Nanobody mutations against a cyanobacterial DUF4351 protein

The target is a DUF4351 domain-containing protein from Cyanobacteriota, and the sequence here may be just one domain of it.

Target: MTPAVVKPSSWLTTGIRVEKVNNLNLFKFTDELGLRMQELLDKKKADSLTPEEAAQLEAIGELDVIFSYINAIIASQA

Starting nanobody: QVQLQESGGGLVQAGGSLTLSCAVSGLTFDIKVMGWFRQAPGKEREFVAAIYWSFGIDYYTDSVKGRFTISRDNAKNTVFLQMNSLKPEDTAVYYCAAAVHYGGRIYLGDDAYDYWGQGTQVTVSS

In silico complex, binder last:
């Protein structure tokens, strides 16, 4: 069984916000997306993810990686 | 039960060098980011350096760029802070910190880190 493809871009408009830290405009998850990711991680720890939930977690994880990298670039140029 | 233990602090003359290390034990999850923070007397704890574990990307606060280098030992869940050209202004308690959860966090802030060491004193004399 193949899980449904979930695109990371599905969360861009509702899941990403900008926060000012040390005069830098950096990206973070909204509270809603952060809580959703934590819920999925708890299910993974409990070995109870469905295939659809695993696909969601993978997509959210890719966003985390991308924006963490972008934040690192921004911080390194300050 | 996760524990972080810093070592390598001490008294050093201005212009000297120290290497701090931080060993992580009890961890059953992957480390995402390791960071170093410092707190001088009467000041708030401030960010010094961080390394993204999987990417090997590091970054530093401006006052330590070119002088400090963060690195890791891939085999032992250990992170290091090489501090060169030390100045009296670097005098502080240095804390290592680990983030082990995803969440779209900003790792320049101490609130992004889940586990903290007890700190090691670095004193730089003029």
């Amino acid at each position: 069984m193949t899980p449904a493809v979930v695109k990371p871009s599905s969360w861009l408009t509702t899941g990403i916000r900008v926060e000012k830290v040390n005069n830098l405009n950096l990206f973070k998850f909204t509270d809603e997306l952060g809580l959703r990711m934590q819920e999925l991680l708890d299910k993974k720890k409990a070995d109870s993810l469905t295939p659809e939930e695993a696909a969601q977690l993978e997509a959210i994880g890719e966003l985390d990686v991308i924006f963490s990298y972008i934040n690192a670039i921004i911080a390194s140029q300050a | 039960q996760v524990q972080l233990q810093e070592s390598g602090g001490g008294l050093v003359q201005a212009g000297g060098s120290l290497t701090l290390s931080c060993a992580v034990s009890g961890l059953t999850f992957d480390i995402k980011v390791m960071g170093w923070f410092r707190q001088a007397p009467g000041k708030e704890r401030e960010f010094v350096a961080a390394i993204y574990w999987s990417f090997g990307i590091d970054y530093y606060t401006d006052s330590v760029k070119g002088r400090f280098t963060i690195s890791r030992d891939n085999a032992k869940n250990t992170v290091f802070l090489q501090m060169n050209s030390l100045k009296p202004e670097d005098t502080a308690v240095y804390y290592c910190a680990a983030a082990v959860h995803y969440g779209g966090r900003i790792y320049l802030g101490d609130d992004a880190y889940d586990y903290w060491g007890q700190g090691t004193q670095v004193t730089v004399s003029s």

The site on the target combines strand residues between E19 and F29 with helical surfaces at G34 to L41 and D64 to S76. The nanobody meets it with CDR2 and CDR3. Numbering runs sequentially along each chain, without an antibody scheme. All structures and binding effects here are computed, not measured in a laboratory.

We begin with I106V in CDR3, where the isoleucine rests against the target's E19, V21, L26, F27 and K28. Predicted binding resembles that of the starting design, which we keep. Valine reaches only V21 and L26, suggesting that those two hydrophobic contacts supply much of what this position needs.

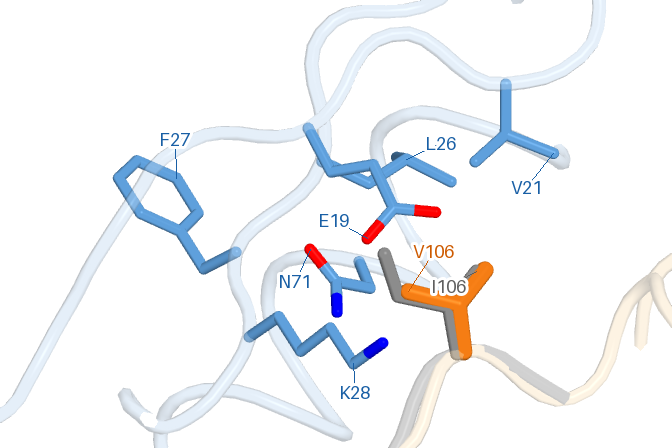
I106V near target E19, V21, L26, F27 and K28, with the old side chain gray, the new one orange and target residues blue. Each close-up shows one of several predicted models, with close polar atoms joined by dashes; some don't hold up in repeat predictions, and the text doesn't count them.

The next variant pairs W53V in CDR2 with G103F in CDR3. W53 has no lasting target contact, while the G103 backbone hydrogen-bonds to the target's D64. The pair is likely neutral for binding and is set aside. V53 also stays clear, and F103 trades the hydrogen bond for contact with the target's Q38.

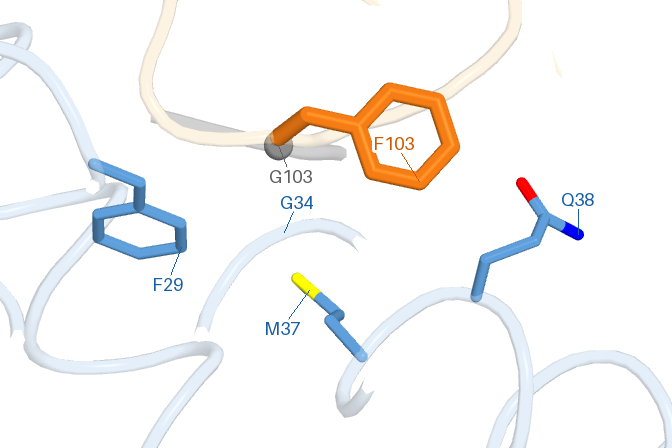
G103F with target F29, G34, M37 and Q38.

F55Y and Y102R change a CDR2 ring touching the target's V65 and a CDR3 ring lying against its M37, L41 and D64. The predicted consequence is preserved binding, and the starting design stays. The nanobody shifts: Y55 adds the target's G61, R102 moves to G34 and Q38, and nanobody Y52 hydrogen-bonds to D64. Several CDR2 contacts farther along that helix disappear, so gains and losses may cancel.

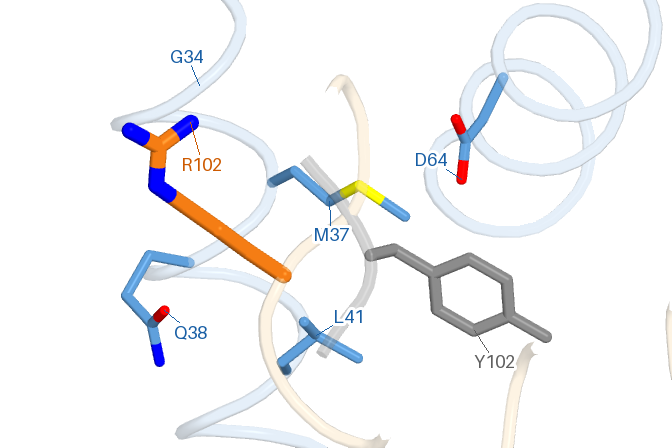
Y102R with target G34, M37, Q38, L41 and D64.

I57D replaces a CDR2 isoleucine nestled against the target's Y69 and A72. Predicted binding falls far behind the starting design. No reliable arrangement of the complex emerges, probably because a carboxylate is costly to strip of water against an aromatic ring and a methyl group.

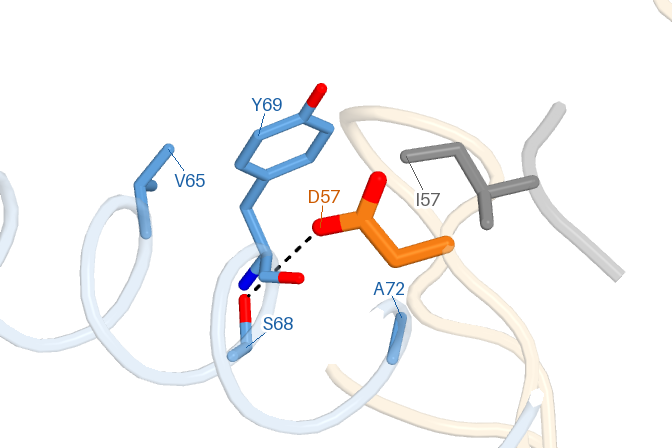
I57D with target V65, S68, Y69 and A72.

F55M exchanges the ring on the target's V65 for a flexible, still hydrophobic chain. It is likely detrimental to binding. The model cannot place this variant with confidence, but the result hints that a flat, rigid surface matters here beyond hydrophobicity.

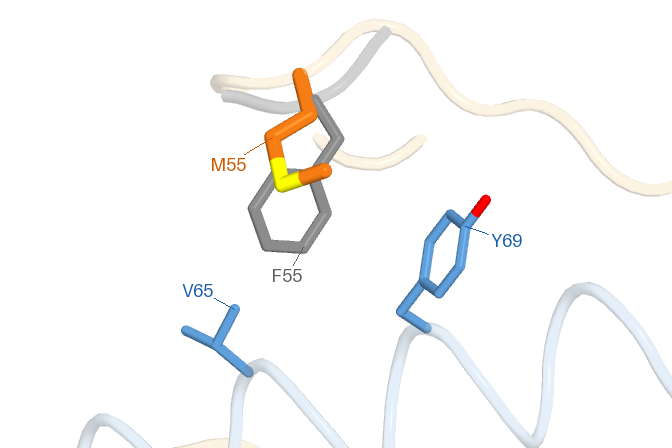
F55M laid onto the earlier design's pose, with target V65 and Y69.

I106R puts a long, positive side chain where isoleucine covers the target's strands around V21 and L26. The predicted consequence is much weaker binding, with no dependable docking. Arginine might seem a partner for the target's E19, but K28 is also close, and the charge probably suits the nonpolar patch poorly.

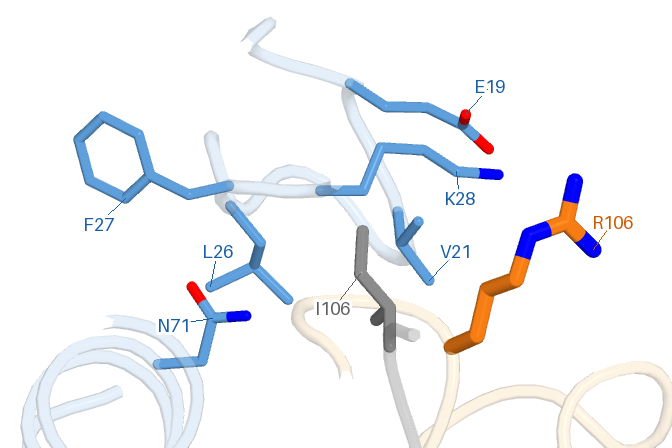
I106R laid onto the earlier design's pose, with target E19, V21, L26, F27 and K28.

Y52G removes a CDR2 tyrosine that leans on the target's S68 and A72 and hydrogen-bonds to the S68 backbone. Predicted binding trails the starting design badly. The placement is uncertain, but glycine would presumably leave a gap over these small residues and loosen the loop.

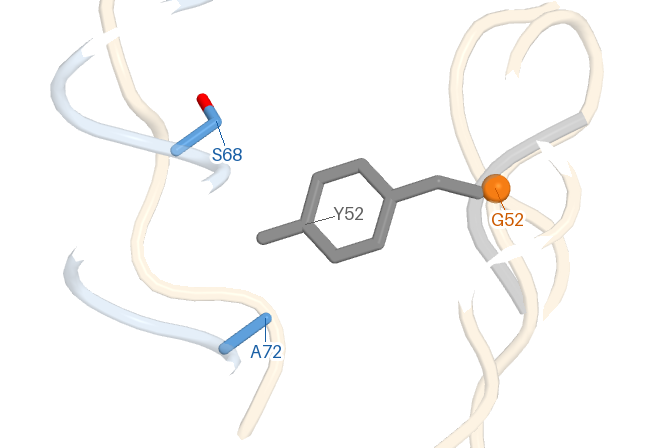
Y52G laid onto the earlier design's pose, with target S68 and A72.

Y52R replaces that same ring on the target's S68 and A72 with a large, charged side chain. It is likely very detrimental to binding, and again no convincing complex forms. Size and hydrogen-bond donors alone seem insufficient on this uncharged patch of helix.

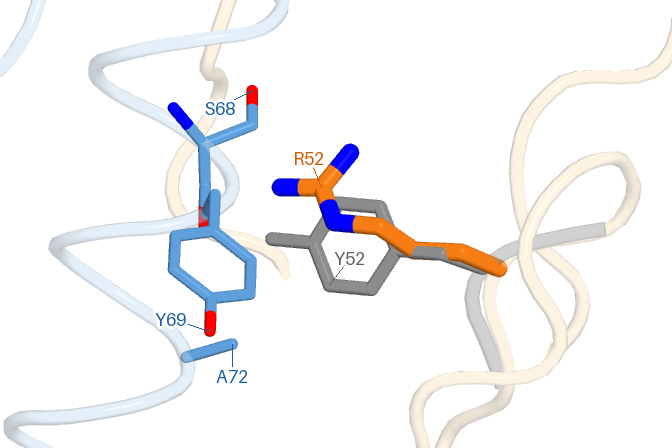
Y52R laid onto the earlier design's pose, with target S68, Y69 and A72.

R105Q neutralizes a CDR3 arginine that only grazes the target's D64 and N71. The expected consequence is weakened binding, with the docking unresolved. Such faint contacts do not explain the loss, though attraction to D64 or support for the loop could be involved.

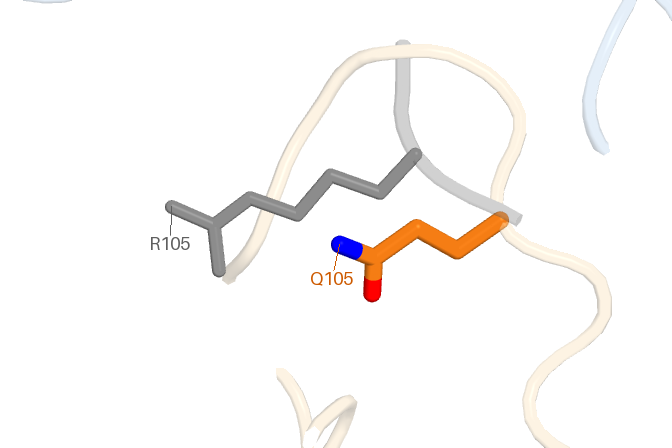
Close-up of R105Q, with no target residue near enough to draw.

I106Q offers a neutral, polar side chain in place of the isoleucine on the target's V21, L26 and their neighbours. Predicted binding trails the starting design, and no trustworthy fit appears. Even without a charge, polarity seems unwelcome on this patch.

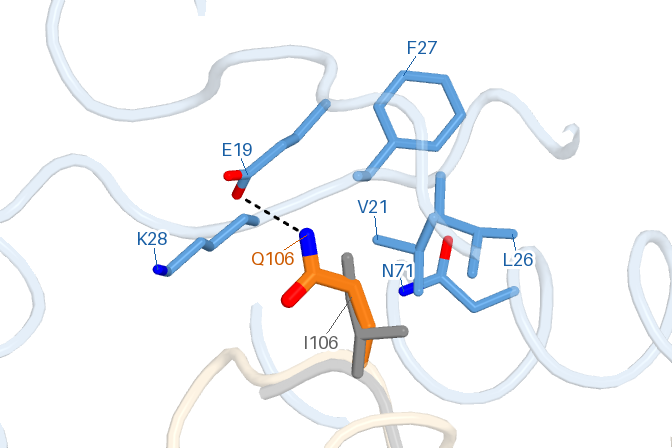
I106Q with target E19, V21, L26, F27 and K28.

I106E brings a negative charge to the same strand contact, which includes the target's E19 and K28. It is likely detrimental to binding and yields no settled complex. With valine tolerated and three polar replacements disfavored, the simplest reading is that this position needs a hydrophobic side chain.

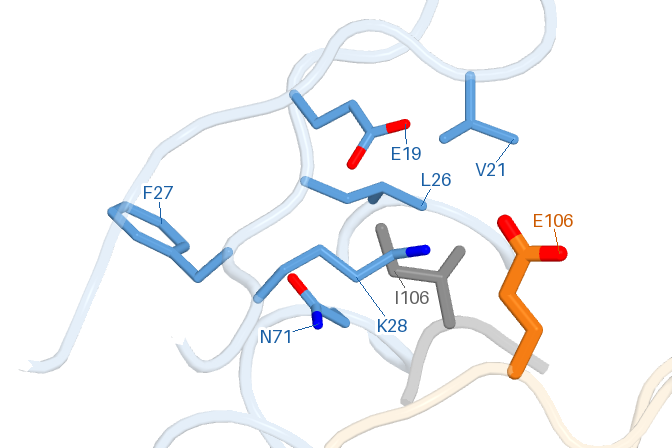
I106E with target E19, V21, L26, F27 and K28.

F55L and Y107L turn two rings into leucines, one touching the target's V65 and the other, in CDR3, just brushing its S68. The predicted consequence is weakened binding, without a secure placement. That fits a preference for an aromatic at 55, although either mutation could be responsible. The starting design remains the best so far.

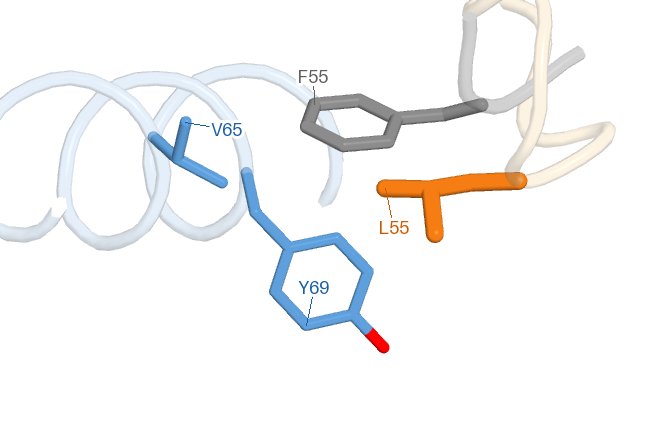
F55L with target V65 and Y69.

Y59I shortens a CDR2 side chain that spans the target's A72, A75 and S76. Predicted binding surpasses the starting design, making this the best design so far. Isoleucine keeps A75 and S76 and gives up A72. A compact, branched group may sit more easily at this end of the helix, though the contacts alone do not explain the gain.

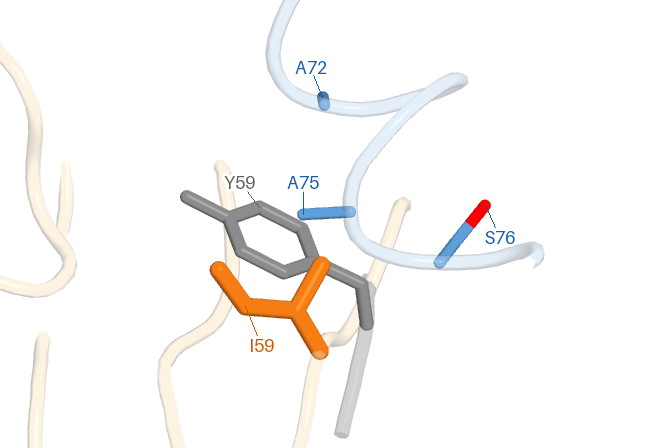
Y59I with target A72, A75 and S76.

On that background, G104S adds a side chain to a CDR3 glycine whose backbone hydrogen-bonds to the target's F29 backbone and to D64. It is likely very detrimental to binding, and the model finds no credible fit. This close approach probably needs glycine's small size or its freedom of backbone angles.

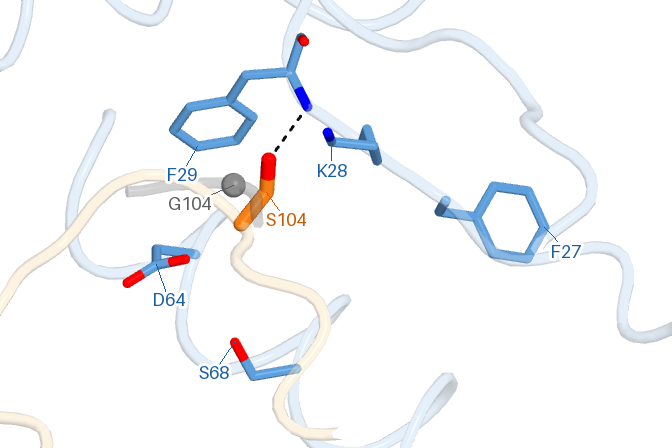
G104S with target F27, K28, F29, D64 and S68.

F55W comes together with H101G in CDR3. In the best design so far, F55 touches the target's V65, S68 and Y69, and H101 touches L41. The predicted consequence is strengthened binding, and both mutations join Y59I. W55 lies on S68 and Y69, while G101 makes no persistent contact. Nanobody I57 loses the target's I73, and Y102 loses D64. A broader ring or a more pliable CDR3 could help, but their effects cannot be separated.

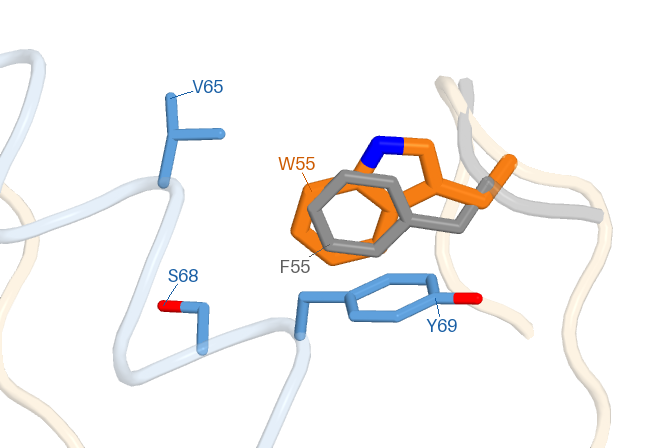
F55W with target V65, S68 and Y69.

I106E returns alongside L108Q, changing the isoleucine on the target's strands and a CDR3 leucine against its V21, N22 and L26. Predicted binding falls far short of the best design so far, with no reliable docking. Making both residues polar probably deprives V21 and L26 of their hydrophobic cover, though the share due to L108Q is unknown.

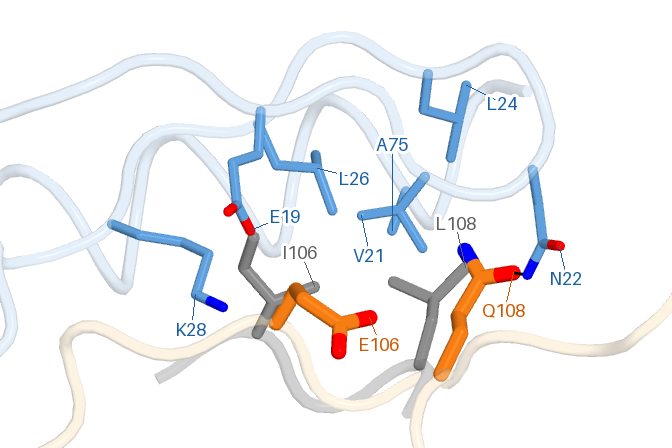
I106E and L108Q with target E19, V21, N22, L24, L26 and K28.

Y52L and Y102Q replace tyrosines that now rest on the target's A72 and on its M37 and L41, respectively. The pair is likely detrimental to binding and is dropped. L52 touches the target's S68 and Q102 its G34. Nanobody D30 gains a salt bridge to target K45 and I59 reaches A72, but W55, I59 and I106 each lose a contact. The new interactions apparently fail to make up for the lost packing.

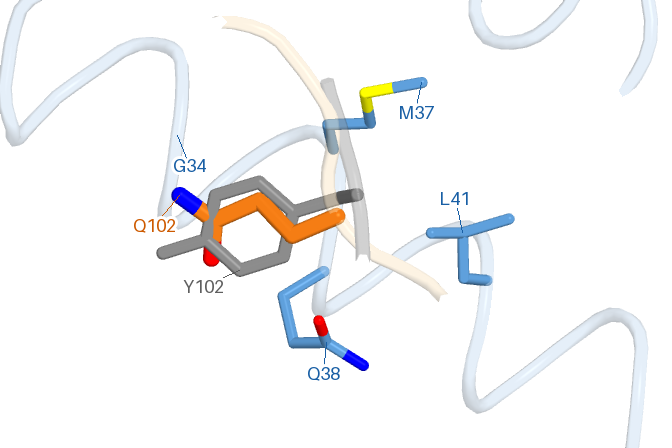
Y102Q with target G34, M37, Q38 and L41.

G103F is now made alone, at a glycine that in the best design so far merely skims the target's F29, M37 and D64. The predicted consequence is strengthened binding, and we keep it. F103 lies against the target's D64 and S68, its backbone hydrogen-bonds to D64, and nanobody Y102 gains F29. The ring plausibly fills spare space. Its earlier pairing with W53V was predicted to be neutral and put the ring on Q38, so the benefit seems to depend on the surrounding sequence.

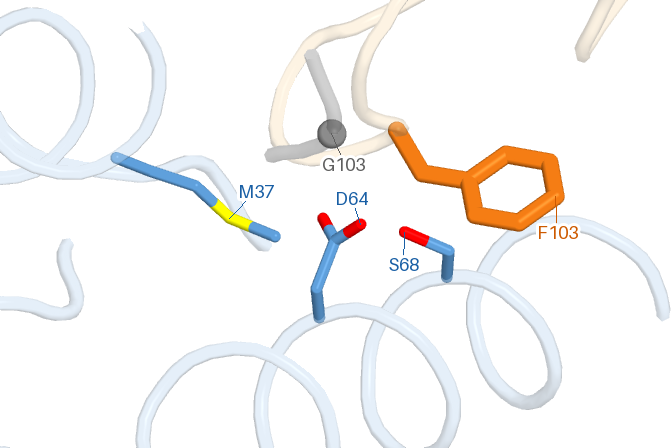
G103F with target M37, D64 and S68.

The best design overall carries F55W, Y59I, H101G and G103F. It is predicted to bind far better than the start, with moderate confidence in the modelled interface, which also includes a hydrogen bond from framework K65 to the backbone of target A78.

Final nanobody: QVQLQESGGGLVQAGGSLTLSCAVSGLTFDIKVMGWFRQAPGKEREFVAAIYWSWGIDIYTDSVKGRFTISRDNAKNTVFLQMNSLKPEDTAVYYCAAAVGYFGRIYLGDDAYDYWGQGTQVTVSS

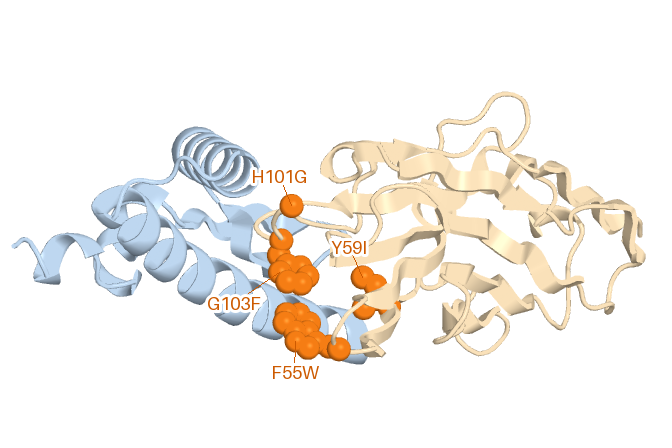
The final complex, target pale blue and nanobody pale orange, with side chains that differ from the start as orange spheres.

Along the target's helix from S68 to S76, the predictions favor a largely nonpolar CDR2 face: tyrosine at 52, an aromatic at 55, and isoleucines at 57 and 59. Tryptophan at 55 has support only in combination with G101. In CDR3 they favor phenylalanine at 103 against the target's D64 and S68, glycine at 104 for the backbone bonds to F29 and D64, and retention of R105. Hydrophobic residues at 106 and 108 cover the target's strands around V21. Y102 covers its F29, M37 and L41, although a variant with arginine there held level in a shifted pose.

The predictions argue against charge at 52 or 57, stripping away the side chain at 52, nonaromatic replacements at 55, polar residues at 106, and even a small side chain at 104. On this modelled surface, well-fitted rings and branched hydrophobic groups around a close backbone contact do better than added charges.